Biochemist: A patch of beta strands and a neighbouring loop mixes oily side chains with charges of both signs, and a binder must make up for the water it displaces from them. How does a nanobody manage that on the preprotein translocase subunit SecB?

The target sequence is: MEQIKNSEFKFLGYRISKIECIIEDNFGVMSEKINHKINIINNFDSKNSRFVEVVLDISVKTESNSFNFFLQIKGGFEGNSEMDDILFKKLSQQNAPAILFPFARSIITSYTAQANIPPIILPALNFSQSN

The starting nanobody is: QVQLVESGGGLVQAGGSLRLSCAASGSLDGILREGWYRQAPGKQRELVAAIAWFDRITYADSVKGRFTLSRDNAKNTVYLQMNSLKPEDTAVYYCNVGKNKDYWGQGTQVTVSS

Structural biologist: Every structure and binding outcome here is a computer prediction, with no experimental measurement behind it. Numbering runs sequentially along each chain, not by an antibody scheme. Each mutant is compared with the parent, meaning the best design so far.

Biochemist: What do L32I in the nanobody's CDR1 loop and W53F in CDR2 do together?

Structural biologist: The starting nanobody has no reliable placement on SecB, so what its residues touch is unknown. This mutant scores below it. Both replacements stay hydrophobic, but the placement remains uncertain and offers no explanation.

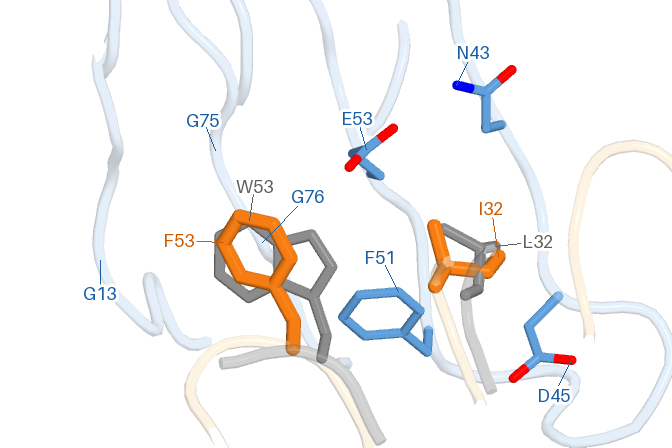
Binder replacements W53F and L32I, with old side chains gray, new ones orange, and target residues including N43, D45, F51 and E53 blue. The close-ups each come from a single predicted structure, whose polar contacts are dashed; the discussion ignores those that don't recur across predictions.

Biochemist: And R33I, W53D and D102N, one in each CDR?

Structural biologist: The mutant is predicted to bind more weakly. It too lacks a dependable pose, and with three charge changes at once, none can be singled out.

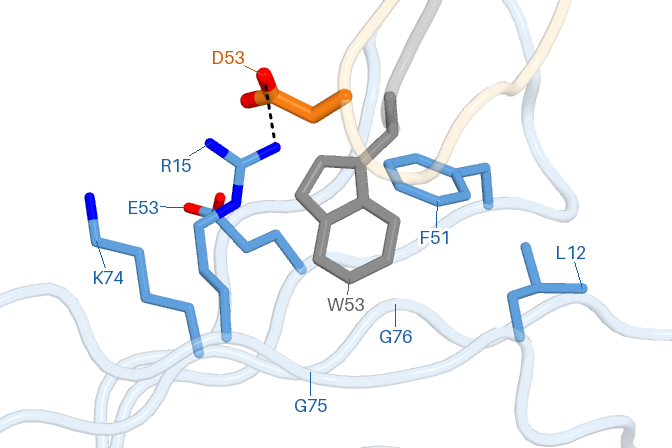
Binder replacement W53D, with target residues including L12, F51 and E53.

Biochemist: What about G30Y alone, in CDR1?

Structural biologist: That is predicted to diminish binding. A flexible glycine becomes a large aromatic residue, but there are no trustworthy contacts to interpret.

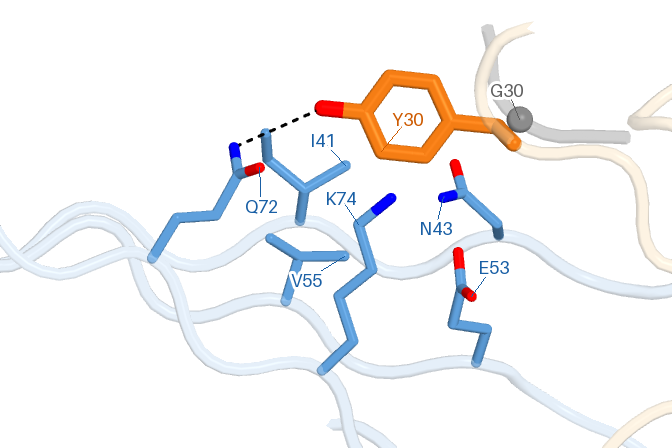
Binder replacement G30Y, with target residues including I41, N43 and K74.

Biochemist: Suppose L32N and F54G, in CDR1 and CDR2, come with G98K in CDR3?

Structural biologist: The combination scores below the parent. It gives up two hydrophobic side chains and adds a charge, and its position on SecB stays unresolved.

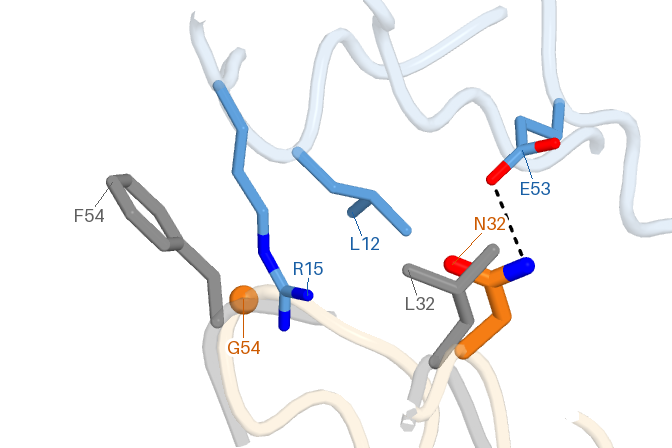
Binder replacements L32N and F54G, with the old binder laid onto the new pose beside target L12, R15 and E53.

Biochemist: How do two leucines fare, G30L and F54L?

Structural biologist: Weaker binding is predicted. Putting aliphatic side chains in these two loops does not settle the pose.

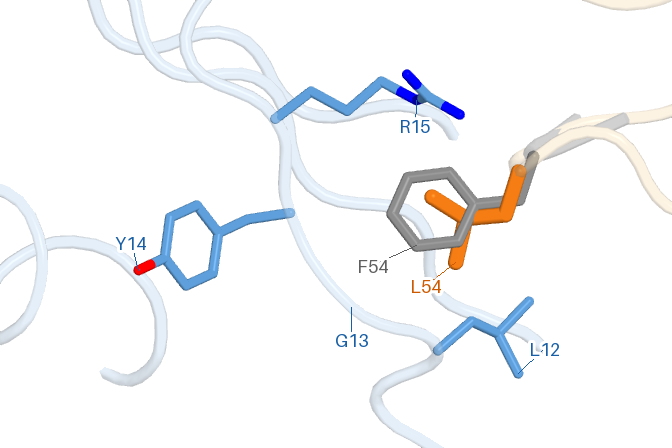
Binder replacement F54L, with target L12, G13, Y14 and R15.

Biochemist: What happens with D55R and R56K in CDR2, plus K101Y in CDR3?

Structural biologist: This mutant scores below the starting nanobody, which remains the parent. CDR2 becomes more positive, but without a credible pose I cannot say whether that is the cause.

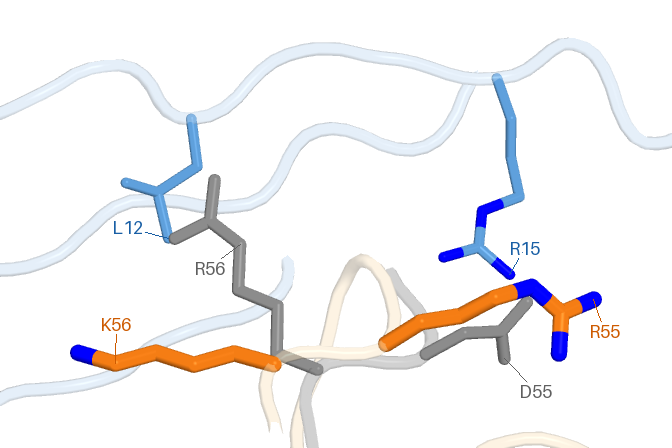
Binder replacements D55R and R56K, with target L12 and R15.

Biochemist: And F54M and R56K in CDR2, plus D102E in CDR3?

Structural biologist: This mutant is predicted to bind more tightly and becomes the parent, now with a well-defined pose. Binder M54 rests against target R15, while binder K56 makes no consistent contact. Binder E102 hydrogen-bonds to target S46 and lies against K47, though it also sits near the target's negatively charged D45. Flexible methionine may fit along the arginine, and glutamate may reach the loop better than the shorter aspartate, but the credit belongs to the three replacements together.

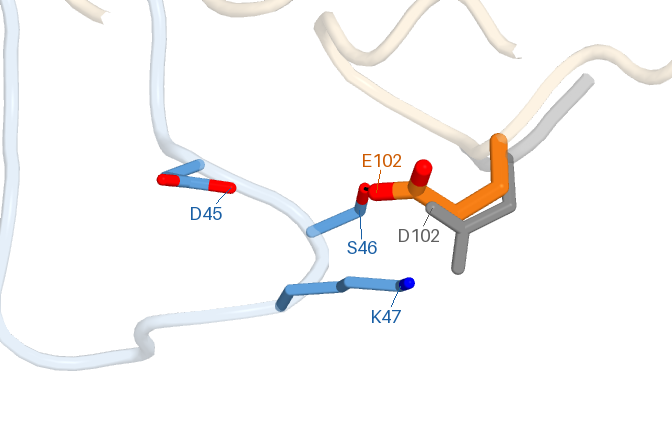
Binder replacement D102E, with target D45, S46 and K47.

Biochemist: What does K99S do in CDR3?

Structural biologist: Binder K99 uses its backbone to hydrogen-bond with target S46, including a main-chain pairing. The mutant scores about level with the parent and is not kept. Serine makes the same bonds, which suggests that lysine's charge and length are dispensable here.

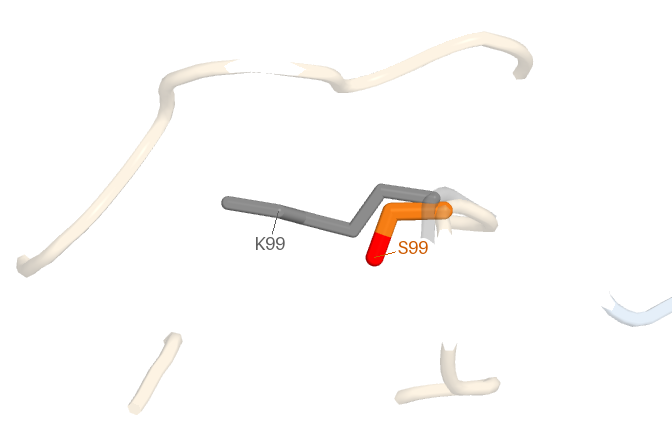
Binder replacement K99S, with no target residue close enough to be drawn.

Biochemist: How about R33Q with W53Y?

Structural biologist: Binder R33 forms a salt bridge with target D45 and leans on target K47, despite their shared positive charge. Binder W53 nestles against the target's L12, F51, G75 and G76 and hydrogen-bonds to its E53. The mutant scores far below the parent and can no longer be placed reliably. Glutamine cannot form the salt bridge, and tyrosine offers a smaller ring with a differently placed donor, so either could be responsible.

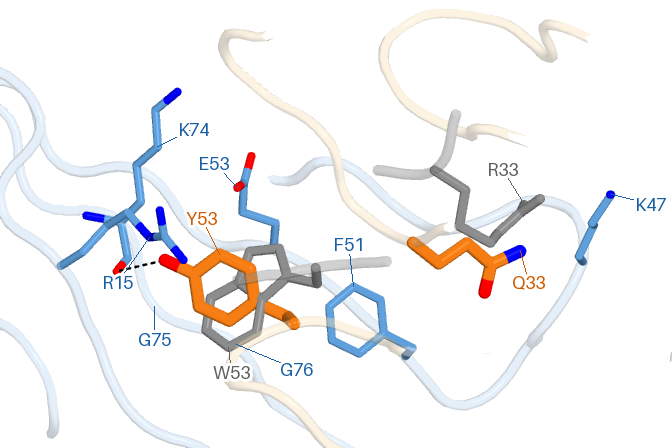
Binder replacements W53Y and R33Q, with target residues including K47, F51, E53 and G75.

Biochemist: What if position 99 is aromatic, as in K99Y?

Structural biologist: The lysine holds target S46 through its backbone. Tyrosine is predicted to diminish binding greatly, and the pose becomes uncertain. Since serine is tolerated, the bulky ring is a likelier cause than the missing charge.

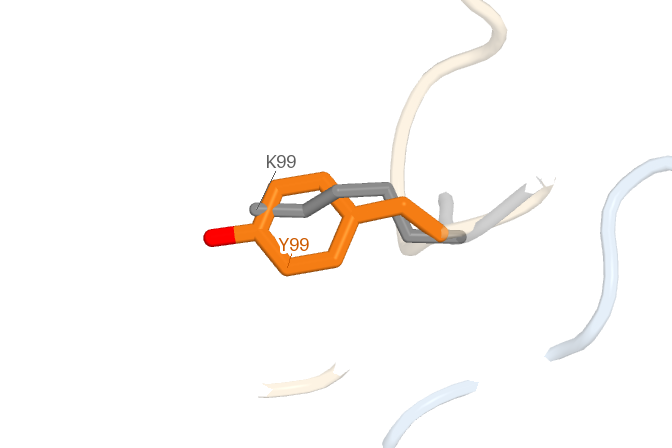
Binder replacement K99Y, with no target residue near enough to show.

Biochemist: And D55T in CDR2?

Structural biologist: Binder D55 forms a salt bridge with target R15. The mutant is predicted to bind more weakly. Threonine only grazes target L12, and the binder also loses the contact of M54 with target R15, the hydrogen bond from Y37 to target K47, and the main-chain pairing of K99 with target S46. A new salt bridge joins binder D29 to target K74. I infer that the aspartate helps hold the whole nanobody in register.

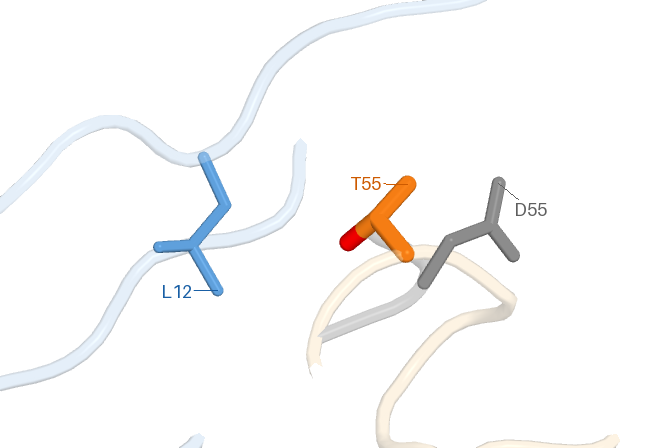
Binder replacement D55T, with the old binder laid onto the new pose beside target L12.

Biochemist: Next door, what does M54Y do?

Structural biologist: The methionine lies against target R15. With tyrosine, the mutant scores far below the parent and has no dependable placement. A rigid ring may be unable to follow the arginine as a flexible chain can.

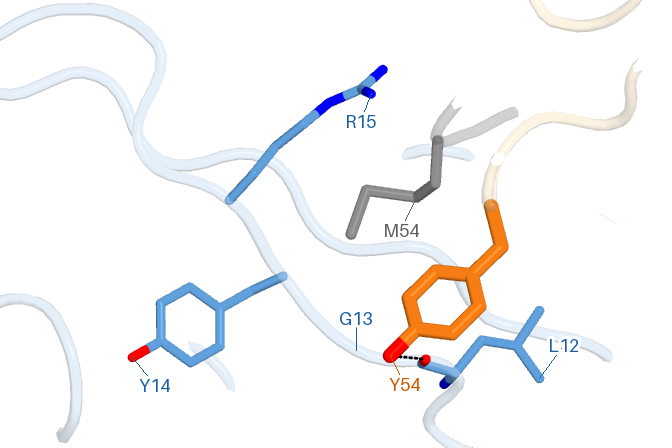
Binder replacement M54Y, with target L12, G13, Y14 and R15.

Biochemist: And a smaller side chain there, M54V?

Structural biologist: The same contact with target R15 is at stake. Predicted binding is much weaker, and the pose is again unresolved. Valine is short and branched, so together with tyrosine it suggests that this position needs methionine's reach and slender shape.

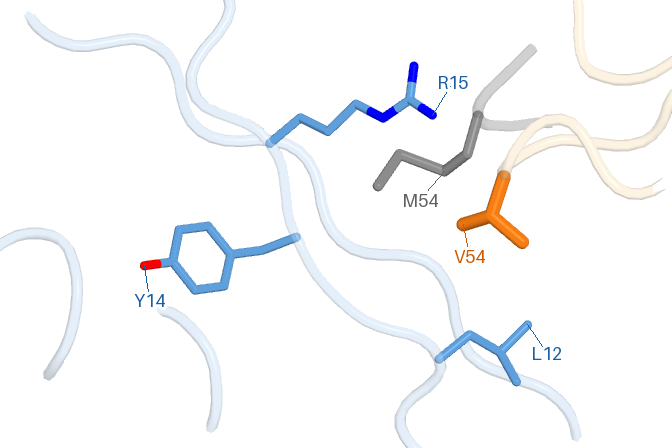
Binder replacement M54V, with target L12, Y14 and R15.

Biochemist: What about K99R, which keeps the charge?

Structural biologist: The parent has those backbone bonds from K99 to target S46, and the mutant scores below it. Arginine retains them, and binder N100 even gains a main-chain hydrogen bond with target F44. The contacts do not explain the decline.

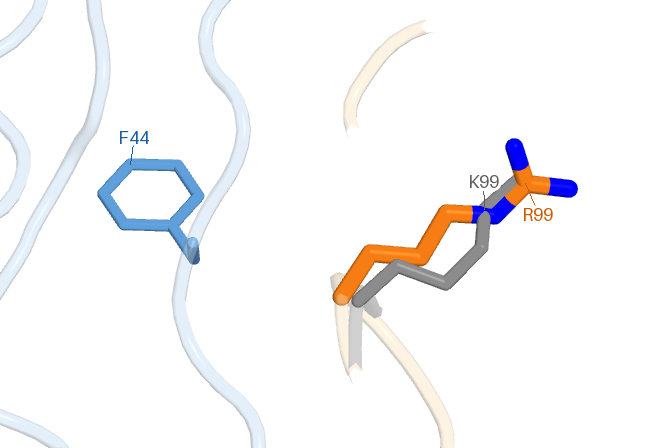
Binder replacement K99R, with target F44.

Biochemist: How does W53L fare?

Structural biologist: The tryptophan covers target L12, F51, G75 and G76 and bonds to target E53. Leucine is predicted to diminish binding sharply, leaving no credible pose. Glycines leave a strand's backbone open to a broad, flat ring, and leucine probably fails to cover that surface. Its side chain also cannot donate a hydrogen bond.

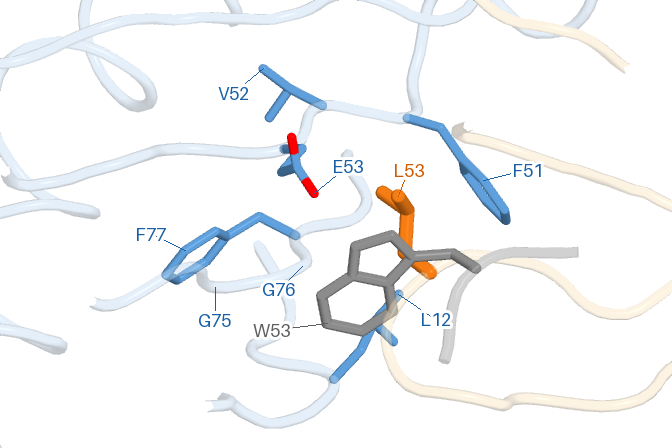
Binder replacement W53L, with target residues including L12, F51, E53, G75 and G76.

Biochemist: What happens when G30Y and K99S are combined?

Structural biologist: Binder G30 just brushes target N43, and binder K99 bonds to target S46. The pair is predicted to boost binding, and this mutant becomes the parent. Y30 lies against target N43 and F44 and hydrogen-bonds to the F44 backbone, while binder L32 loses its contact with N43. S99 preserves the bonds to S46.

Because K99S alone changes little, the tyrosine probably supplies the gain. Yet G30Y scores below the parent in the starting nanobody, so its value seems to depend on the surrounding sequence, perhaps on an already settled pose.

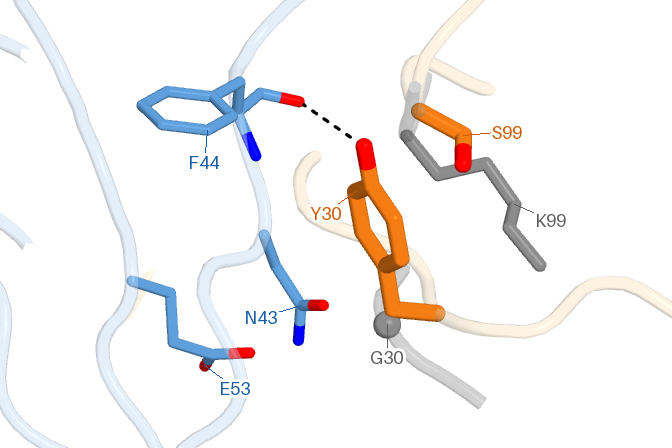
Binder replacements K99S and G30Y, with target N43, F44 and E53.

Biochemist: And A52M in CDR2?

Structural biologist: The alanine has no persistent contact with SecB. The mutant scores above the parent and takes its place. Methionine has no persistent contact either, but binder R33 no longer holds its charge close to that of target K47, and binder Y37 loses its hydrogen bond to that lysine. An indirect adjustment that eases repulsion is possible, though the contacts do not establish it.

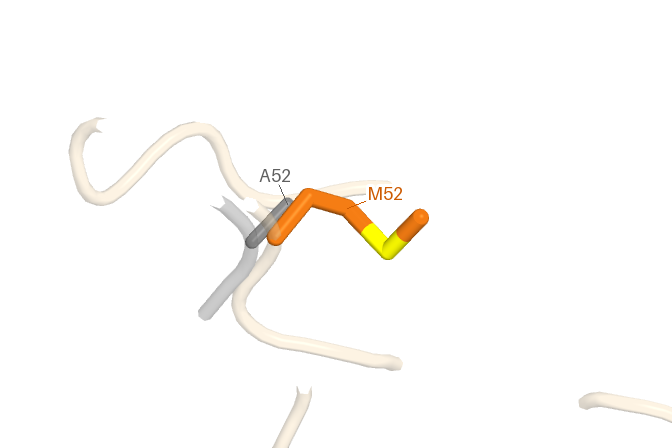
Binder replacement A52M, with no target residue close enough to be drawn.

Biochemist: What does R33K do in CDR1?

Structural biologist: The arginine pairs with target D45 and rests on target K47. The mutant is predicted to bind far more weakly, and its placement becomes unreliable. Positive charge alone appears insufficient, and arginine's longer reach and flat, multiple-donor guanidinium group probably matter.

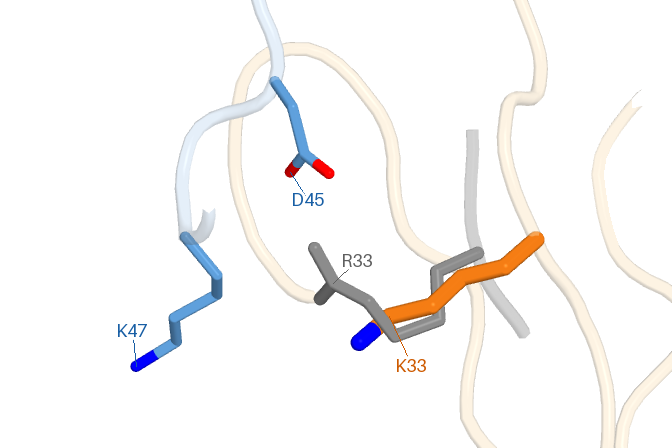
Binder replacement R33K, with target D45 and K47.

Biochemist: Which design comes out best overall?

Structural biologist: The one carrying G30Y, A52M, F54M, R56K, K99S and D102E. It scores far above the starting nanobody, and its interface is predicted with confidence.

Its sequence is: QVQLVESGGGLVQAGGSLRLSCAASGSLDYILREGWYRQAPGKQRELVAAIMWMDKITYADSVKGRFTLSRDNAKNTVYLQMNSLKPEDTAVYYCNVGSNKEYWGQGTQVTVSS

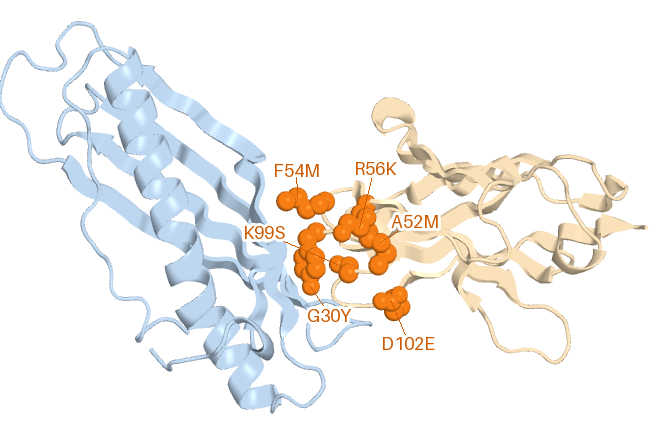
The whole final complex, with the target pale blue, the binder pale orange, and side chains that differ from the start as orange spheres.

Biochemist: So what does SecB want from a binder here?

Structural biologist: On the strands, the predictions favor a tryptophan at binder position 53, covering target L12, F51, G75 and G76 and bonding to target E53. Beside it they favor a flexible methionine at 54, against target Y14 and R15, and an aspartate at 55 to pair with that arginine. Binder L32 adds packing against target D45, F51 and E53, though no mutant tests it alone.

Around the target's loop, they favor arginine at binder position 33 for the salt bridge to D45 and, in the later background, tyrosine at 30 against target N43 and F44. CDR3 holds target S46 through the backbones of S99 and K101 and through E102, whose separate contribution is unknown. Serine is enough at binder position 99, and methionine at 52 seems to help indirectly.

The predictions argue against leucine at binder position 53, tyrosine or valine at 54, trading the acid at 55 for threonine, and tyrosine or arginine at 99. Even lysine is a poor substitute at 33, so they favor matching this surface in shape and hydrogen-bond geometry as well as in charge.